# Minibinder mutants against CheD

The target is the probable chemoreceptor glutamine deamidase CheD from Cereibacter sphaeroides.

Target sequence: MTRCDDRPSASQISITHVTQGSCVASASPNEVYATILGSCICTCMCDPVAGVGGMNHFLLPSADVEDAQHLRYGSHAMELLINALLKLGAARQRIEAKIFGGAMMTPQLGAIGQANAAFARRYLRDEGIRCTAHSLGGNRARRIRFWPKTGRVQQMFLGSEDVVPNEQPQFRLQGGAGDVTFFDRHNNAEMPDPIKEPR

Starting binder sequence: NEDVYFNLYPYGYLRMTGSTYERFRRRLKKGGIDSVAEFIELVIDVKSIKNPQEFLLKISKMDDKEFLEAVKEVIKKAAKRDWREIDQ

Co-folded model of the target and the binder:
């Protein structure tokens, strides 16, 4: 979406949709990350001094918080986000987090979402990352807008008339996320190739 | 004159030809909207618009007066959504 407006302008807002399995980070004051969450979890992290932030979006498949694969892949999702911030100049000790999602969209997804939310809260606590706000659980989906430069977040609860994407629990946070150009490779399968400039 | 693609998550994608995109963008600026991407987010926020792609295509074909009125109505309806600041 946001790349379609590629002419140089200091005032142009860039909106990047962060879908399940994605992890993105930026220091740009004109960047906004947007997402929709049913039972999935979104972590928004920011170093407000360095002016760097990022967002992940995941739903790991286990309803068991003690599942070893759940813990391994969940930790990886968080490490990717933290490392993206560090690469952009964040200081580890200044990173703050906000977490969202985990709604009971169906009984099965709700149990999985609750386990993912519990994982995220425990991870932040164990790693000494201050969680400055959260909105977890319930029975309503959420839209999130996040400003990585400042850490600002807006949330809107969705009702039955709103369209919410289907969620499929998965382990996949792919190797592209670990490569040199992490931040620009998290286009979902339906996205076009990244750059075609309008004339 | 490359095609421009917009992500209308969660609805899918919208393709515009380059000339359609430029005309759309110019008319949005007259309505106070600086980018097409920004306007698409407002359209997605409007509950009564059940098919954002169809809506965007329809208004692209309107004359300038009708287009401006449609943009104003989208802004008004999108402003009714309950966005809440978290830990501001």
């Amino acid at each position: 979406m946001t790349r379609c407006d590629d002419r140089p302008s200091a005032s142009q807002i860039s909106i990047t949709h962060v879908t399940q399995g994605s992890c993105v980070a930026s220091a740009s004051p004109n960047e906004v990350y947007a997402t929709i969450l049913g039972s999935c979890i979104c972590t928004c992290m920011c170093d407000p001094v360095a002016g760097v932030g990022g967002m992940n979006h995941f739903l790991l498949p286990s309803a068991d918080v003690e599942d070893a694969q759940h813990l391994r892949y969940g930790s990886h999702a968080m490490e990717l986000l933290i490392n993206a911030l560090l690469k952009l100049g964040a200081a580890r000790q200044r990173i703050e987090a906000k977490i969202f999602g985990g709604a009971m969209m169906t009984p099965q997804l709700g149990a999985i979402g609750q386990a993912n939310a519990a994982f995220a809260r425990r991870y932040l606590r164990d790693e000494g990352i201050r969680c400055t706000a959260h909105s977890l659980g319930g029975n309503r989906a959420r839209r999130i807008r996040f400003w990585p430069k400042t850490g600002r977040v807006q949330q809107m609860f969705l009702g039955s008339e709103d369209v919410v994407p289907n969620e499929q629990p998965q382990f996949r946070l792919q190797g592209g996320a670990g490569d040199v150009t992490f931040f620009d490779r998290h286009n979902n399968a339906e996205m076009p190739d990244p750059i075609k400039e309008p004339r | 004159n490359e095609d421009v693609y917009f992500n209308l998550y969660p609805y899918g994608y919208l393709r515009m030809t380059g000339s359609t995109y430029e005309r759309f963008r110019r008319r949005l600026k007259k309505g106070g909207i600086d980018s097409v991407a920004e306007f698409i987010e407002l359209v997605i926020d409007v509950k009564s618009i059940k098919n954002p792609q169809e809506f965007l295509l329809k208004i692209s074909k309107m004359d300038d007066k009708e287009f401006l009125e449609a943009v104003k109505e989208v802004i008004k309806k999108a402003a009714k959504r309950d966005w809440r600041e978290i830990d501001q």

All structures and binding outcomes here are computed predictions, not measurements.

1. With Tyr9Trp, the predicted hold of the binder on the target loosens slightly. Tyr9, in a binder loop, rests against target His17, Thr19, Ile36 and Pro165. The mutant cannot be placed reliably, so it is only an inference that the larger indole fits this patch less well. The starting design remains the parent sequence, the best so far and the basis for the next mutant.

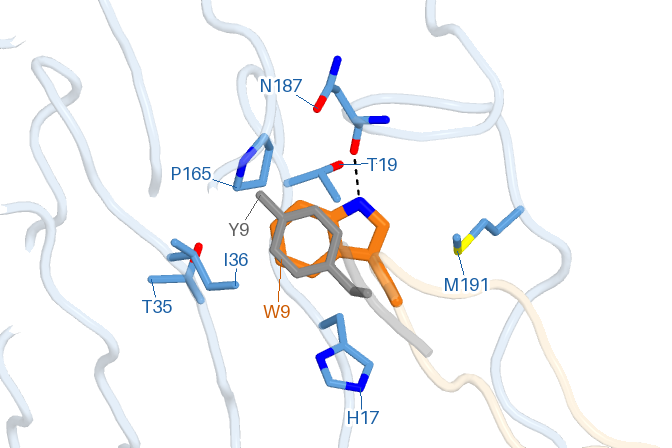
Tyr9Trp near target His17, Thr19, Ile36 and Pro165, with the old side chain gray, the new one orange and target residues blue. In every panel, a dashed line is a polar contact in that particular model; some don't hold up in repeat predictions, and the text doesn't count them.

2. Predicted binding verdict for Arg25Lys+Glu85Tyr: steady. In the binder's first helix, Arg25 sits near the like-charged target Arg7, whereas Lys25 only grazes target Gln12. In the binder's C-terminal loop, Glu85 forms a salt bridge with target Arg152 and a hydrogen bond to target Gln154. Tyr85 lies against both in a shifted pose, so packing may compensate for the lost polar bonds. Neither mutation is kept.

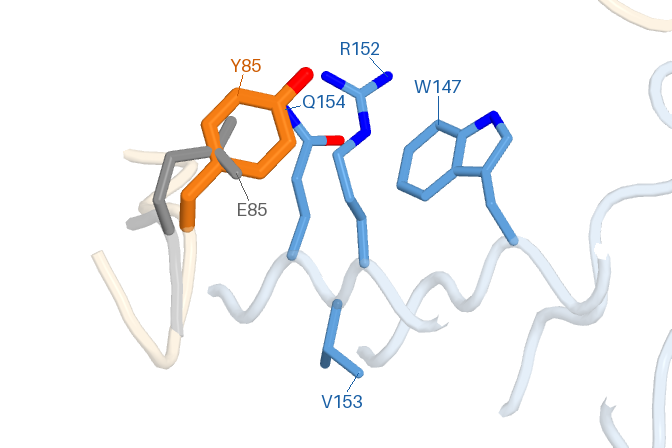
Glu85Tyr beside target Trp147, Arg152, Val153 and Gln154.

3. Asp45Arg is computed to be neutral. Asp45, in the binder's second helix, pairs with target Arg143 and Arg145. Arg45 gives up both salt bridges and lies against target Ile36, Val163 and the like-charged Arg143. The binder adopts a different pose, which may explain why the charge reversal is tolerated. The parent sequence keeps Asp45.

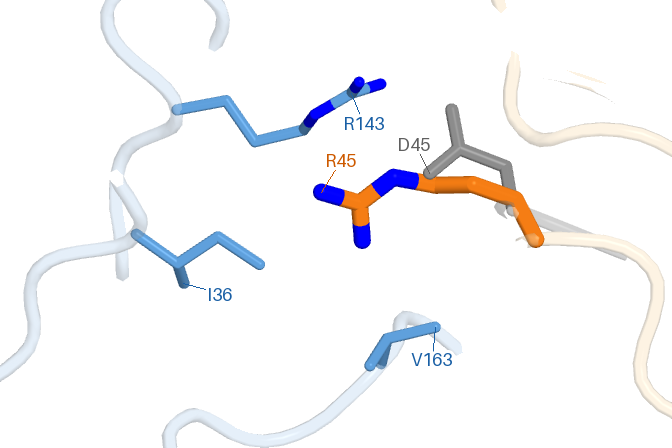
Asp45Arg near target Ile36, Arg143 and Val163, with the old binder laid onto the new pose.

4. For Asn7Phe+Ala37Glu, predicted binding to the target is steady. Asn7, in the binder's first strand, touches target His17. Phe7 keeps that contact, adds a backbone hydrogen bond to it and reaches target Thr19 and Phe182. In the binder's second helix, Glu37 meets target Ile15 more fully than alanine does. The pose shifts, the added contact brings no net benefit, and both mutations are dropped.

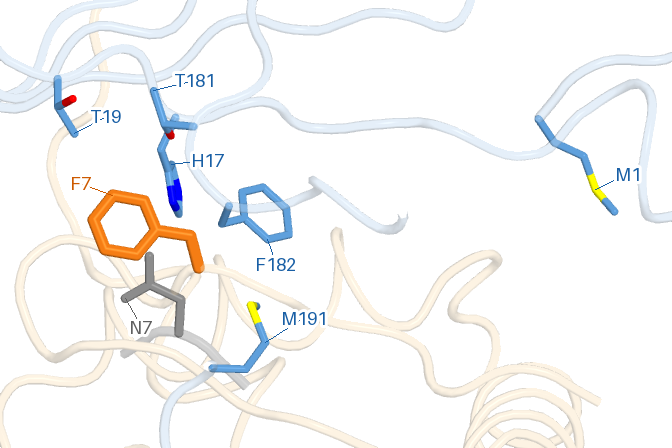
Asn7Phe with target His17, Thr19 and Phe182.

5. The modeled complex suggests that Asn1Tyr+Glu22Tyr, versus the parent sequence, does not appreciably change binding. Binder position 1 has no lasting target contact either way. In the first helix, Tyr22 removes the salt bridge from Glu22 to target Arg7. As the pose shifts, binder Asp34 pairs with that arginine instead, perhaps offsetting the loss. The parent sequence stands.

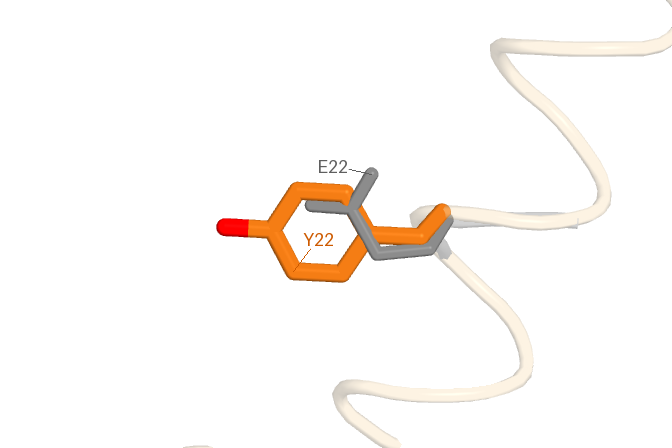
Glu22Tyr, with the old binder laid onto the new pose and no target residue near enough to draw.

6. The binder bearing Ala37Asp+Glu41Asp is predicted to engage the target more tightly than the parent sequence does. Both mutations lie in the second helix. Where Ala37 only brushes target Ile15, Asp37 sits against it and hydrogen-bonds to its backbone. Asp41 loses the glutamate's hydrogen bond to target His17, but keeps target Ile15 and Arg143 as partners and adds a salt bridge with Arg145. In the shifted pose, binder Ser35 also bonds to the backbone of target Ile13. Short carboxylates seem to suit this surface, and the pair is carried forward.

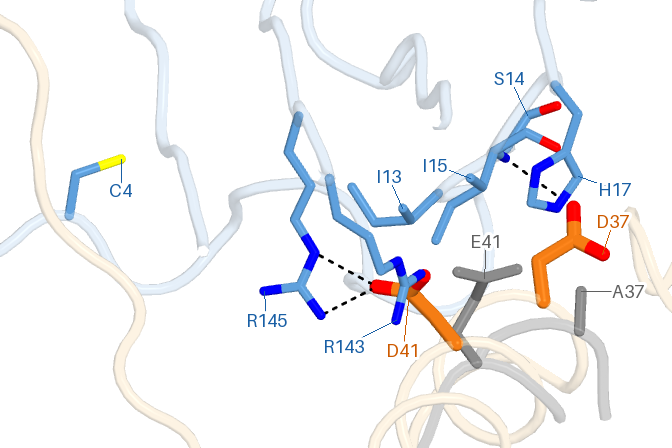
Ala37Asp+Glu41Asp facing target Ile13, Ile15, His17, Arg143 and Arg145.

7. With Glu85Ser, the modeled hold on the target is essentially unchanged. The small serine loses the salt bridge with target Arg152 and the hydrogen bond to Gln154, and only skims target Val153 and Gln154. Those bonds may be worth little, or new contacts with the target's N-terminus in the shifted pose may compensate. Glu85 stays.

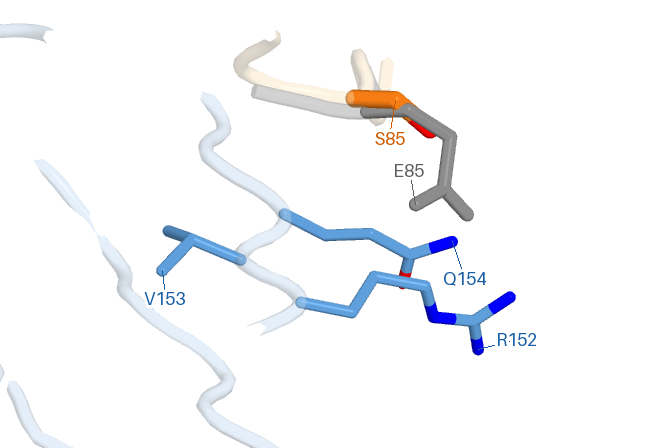
Glu85Ser beside target Arg152, Val153 and Gln154.

8. Predicted binding verdict for Tyr13Asp: improved. The mutation replaces an aromatic ring with a small acid in the binder's second strand. Neither the parent's tyrosine nor the new aspartate holds a consistent target contact. The pose shifts and binder Asn7 leaves target His17, but the contacts do not explain the gain. Asp13 joins the parent sequence.

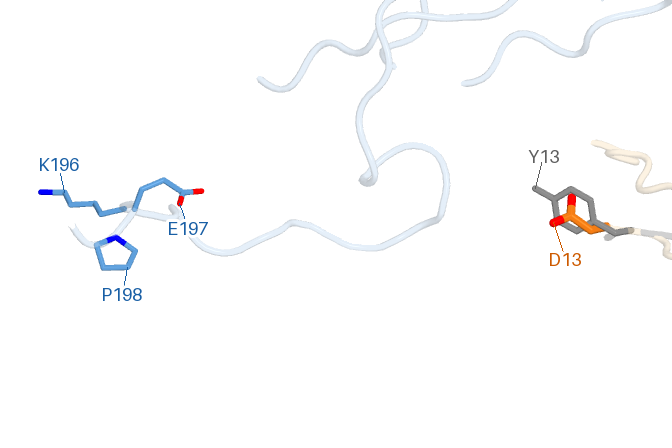
Tyr13Asp with target Lys196, Glu197 and Pro198.

9. Arg84Lys+Ile86Val is computed to be a slight gain. These positions in the binder's C-terminal loop keep their backbone-to-backbone hydrogen bonds, 84 with target Gln155 and 86 with target Val153. Valine, one carbon smaller than isoleucine, still nestles against the hydrophobic target Phe100 and Val153 but no longer reaches Gln155. Elsewhere, binder Tyr9 picks up target His57, and binder Asp87 meets target Lys98. Both mutations are carried forward.

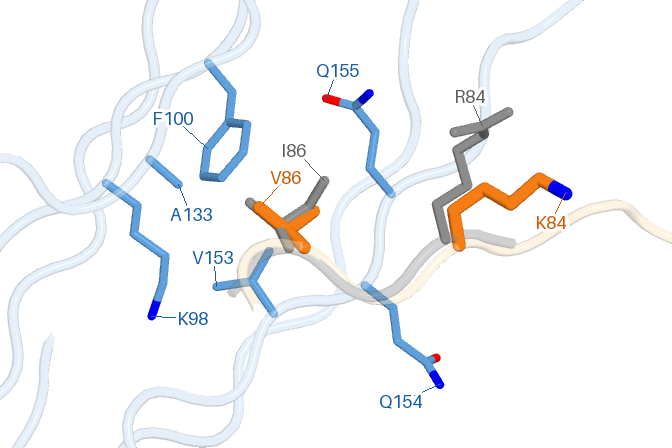
Arg84Lys+Ile86Val along target Lys98, Phe100, Val153 and Gln155.

10. For Val86Ile, predicted binding to the target is lower. Restoring isoleucine regains the contact with target Gln155, but the pose shifts and binder Asp41 loses its salt bridge with target Arg143. Because Lys84 is still present, this reversal isolates position 86 and suggests that the smaller side chain seats better against target Phe100 and Val153. Val86 is retained.

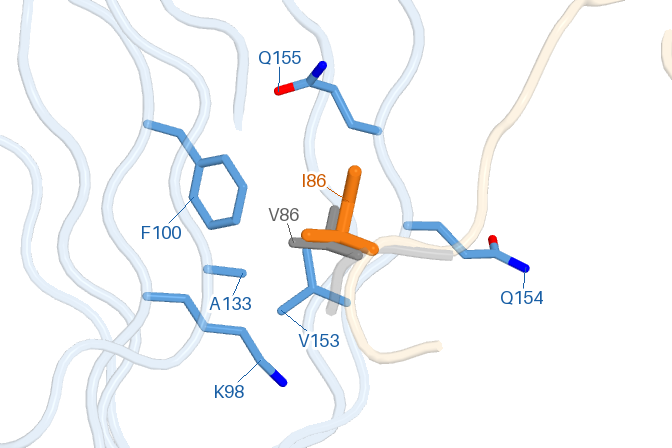
Val86Ile against target Phe100, Val153 and Gln155.

11. The modeled complex suggests that Asp13Tyr, versus the parent sequence, greatly loosens binding. In the current parent, Asp13 touches target Met191, while the restored tyrosine finds no stable partner. The pose shifts, separating binder Tyr9 from target Ile36 and His57, and binder Ile44 from target Arg143. Aspartate is thus preferred in both directions, possibly through an indirect effect on placement, and it stays.

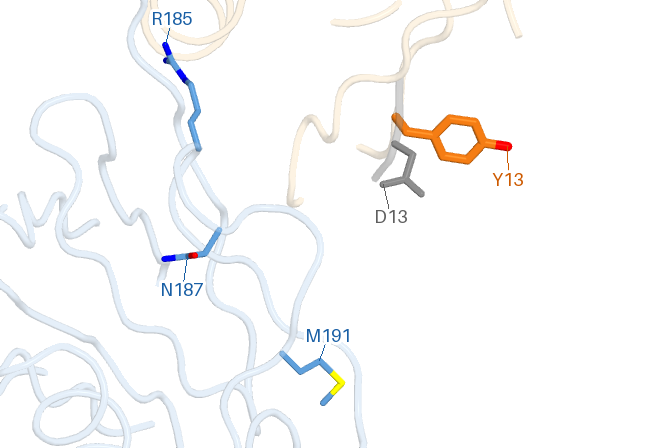
Asp13Tyr near target Arg185, Asn187 and Met191.

12. The binder bearing Glu85Tyr alone is expected to engage the target about as tightly as the parent sequence does. The ring again replaces polar bonds to target Arg152 and Gln154 with packing. Binder Tyr9 loses target His57 and binder Asp13 loses target Met191, so neither contact appears essential, although new ones with target Arg3 and Cys4 may compensate. The mutation is not kept.

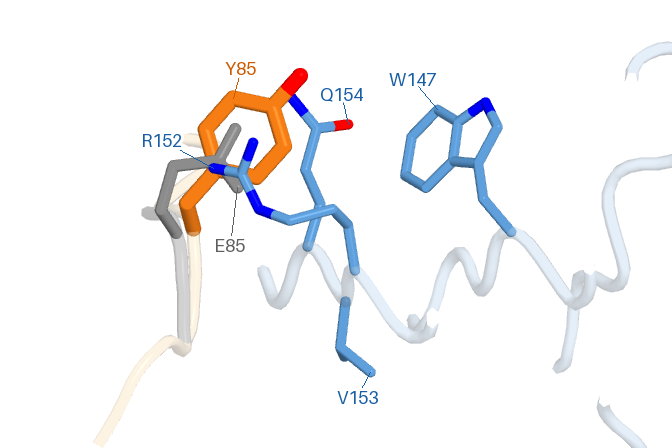
Glu85Tyr with target Trp147, Arg152 and Gln154.

13. With Asp45Phe+Leu57Trp, the predicted hold on the target loosens sharply. Phenylalanine cannot form the salt bridges that binder Asp45 makes with target Arg143 and Arg145. Leu57, in the binder's third helix, has no regular target contact, though a bulky tryptophan there might disturb the fold. The mutant has no trustworthy pose, and the two effects cannot be separated. Both mutations are discarded.

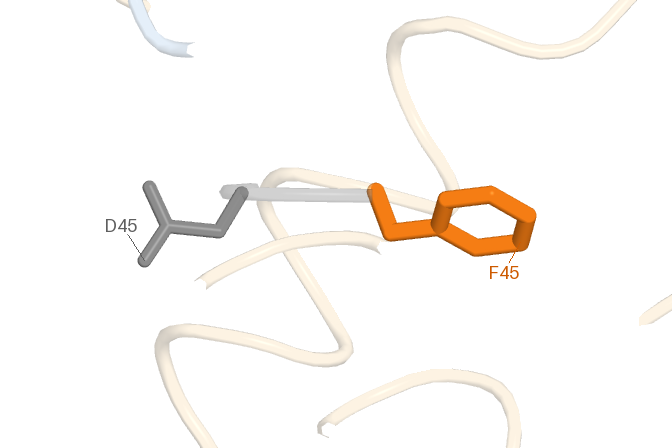
Asp45Phe, with the old binder laid onto the new pose and no target residue within drawing range.

14. Predicted binding verdict for Asp45Asn+Glu85Tyr: worsened. Asn45 hydrogen-bonds to target Arg143 but loses the salt bridges with it and Arg145. Tyr85 lies against target Arg152 and Gln154 and, in a shifted pose, also reaches target Asp6 and Arg7. Since Glu85Tyr alone is neutral in this parent, the missing charge at binder position 45 is the likelier cause. The parent sequence is unchanged.

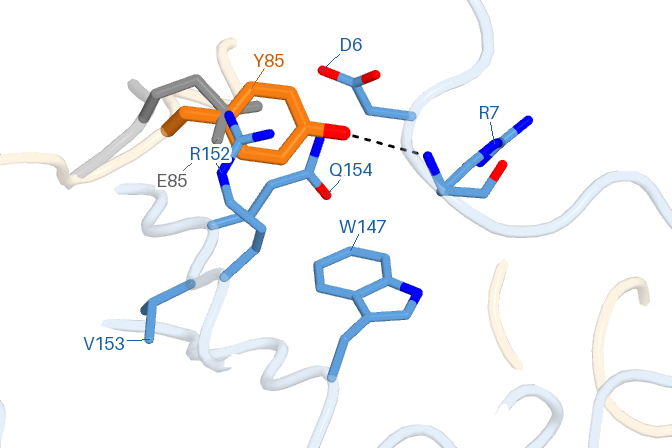
Glu85Tyr among target Asp6, Arg7, Arg152 and Gln154.

15. Asp41Glu is computed to be a loss. The longer acid keeps the contact with target Ile15 and the salt bridges with Arg143 and Arg145, and even regains the hydrogen bond to target His17. Binder Ile44, however, comes away from target Arg143, so the extra methylene may seat the helix less well. This reversal supports a role for Asp41 in the gain of mutant 6, and aspartate is retained.

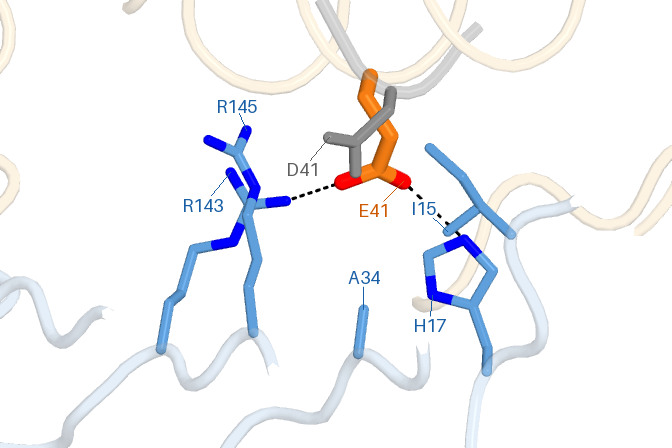
Asp41Glu facing target Ile15, His17, Arg143 and Arg145.

16. For Thr20Phe, modeled binding to the target is lower. Neither the small polar threonine nor the large aromatic ring makes a persistent target contact from this site in the binder's first helix. The pose shifts, with binder Asp87 leaving target Lys98 and binder Gln88 gaining a backbone hydrogen bond with target Ala133. The contacts offer no clear cause, and Thr20 stays.

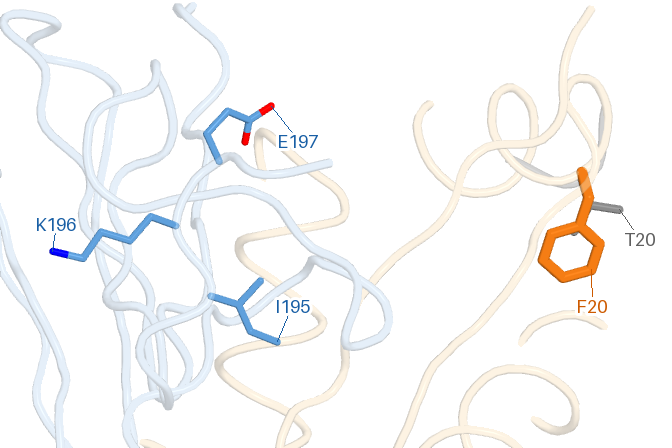
Thr20Phe with target Ile195, Lys196 and Glu197.

17. The modeled complex suggests that Asp34Gln+Asp45Glu loosens binding greatly relative to the parent sequence. Binder loop position 34 only grazes target Ser11 and Gln12 with either side chain. Glu45 keeps the salt bridge with target Arg145 but loses Arg143, and in the shifted pose binder Asp37 no longer bonds to the backbone of target Ile15. Length may matter as well as charge at position 45, though Gln34 could contribute. Neither mutation is kept.

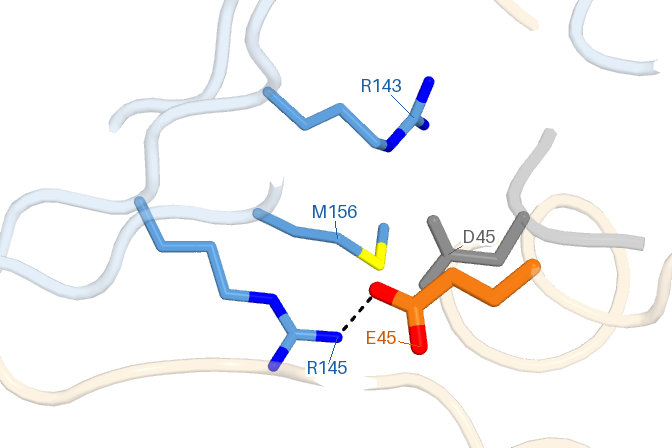
Asp45Glu beside target Arg143, Arg145 and Met156.

18. The binder bearing Lys61Thr is predicted to engage the target less tightly than the parent sequence does. This third-helix position makes no sustained target contact before or after, yet the pose shifts and binder Glu2 comes near the like-charged target Asp5. Beta-branched threonine generally suits helices less well than lysine, so the effect may be indirect. Lys61 is retained.

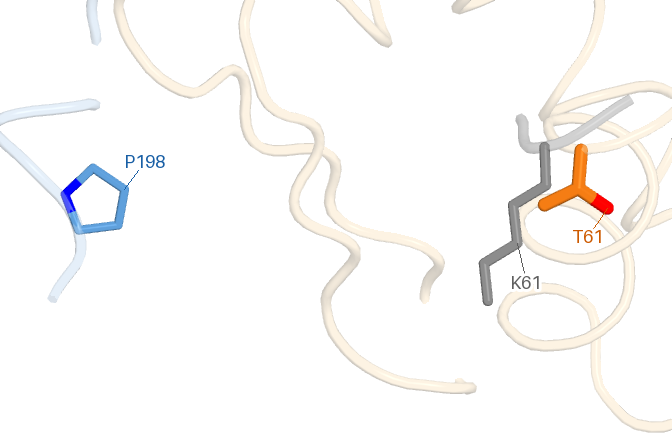
Lys61Thr with target Pro198.

The best design overall is mutant 9, which carries Tyr13Asp+Ala37Asp+Glu41Asp+Arg84Lys+Ile86Val. Its predicted binding is far better than that of the starting design, and its interface is modeled with moderate confidence.

Final binder sequence: NEDVYFNLYPYGDLRMTGSTYERFRRRLKKGGIDSVDEFIDLVIDVKSIKNPQEFLLKISKMDDKEFLEAVKEVIKKAAKRDWKEVDQ

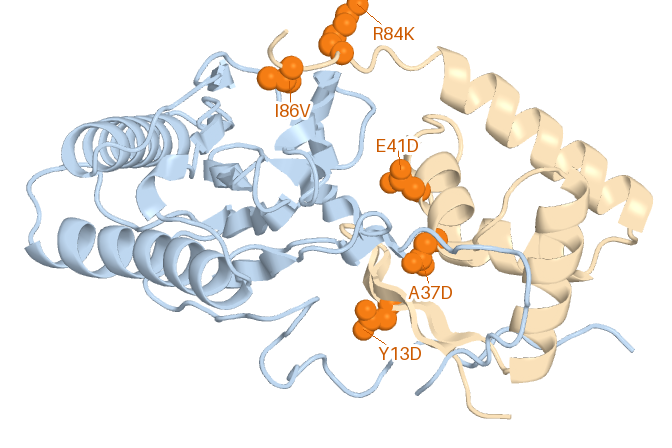
The whole final complex, with the target pale blue, the binder pale orange and the side chains that differ from the start as orange spheres.

The predictions favor short acids on the binder's second helix, with Asp41 and Asp45 each pairing with target Arg143 and Arg145. Binder Asp37 bonds to the backbone of target Ile15, though it is never tested alone. In the binder's C-terminal loop, positions 84 and 86 make backbone hydrogen bonds with target Gln155 and Val153, and valine is preferred to isoleucine against target Phe100. Binder Tyr9 covers target His17, Thr19, Ile36 and Pro165. Two unmutated binder residues also supply broad contact: Pro10 with target Ile36 and Val163 to Pro165, and Trp83 across target Arg143 to Arg145 and Gln154 to Met156. Aspartate is favored over tyrosine at binder position 13 for unclear reasons, while position 85 accepts glutamate, serine or tyrosine.

In the binder, the predictions disfavor glutamate at 41 and, slightly, tryptophan at 9. Every replacement of Asp45 in the final design fares worse, each alongside a second mutation, although arginine is tolerated in the starting design with a different pose. Positions without target contacts also need care, since Thr20Phe and Lys61Thr each weaken predicted binding.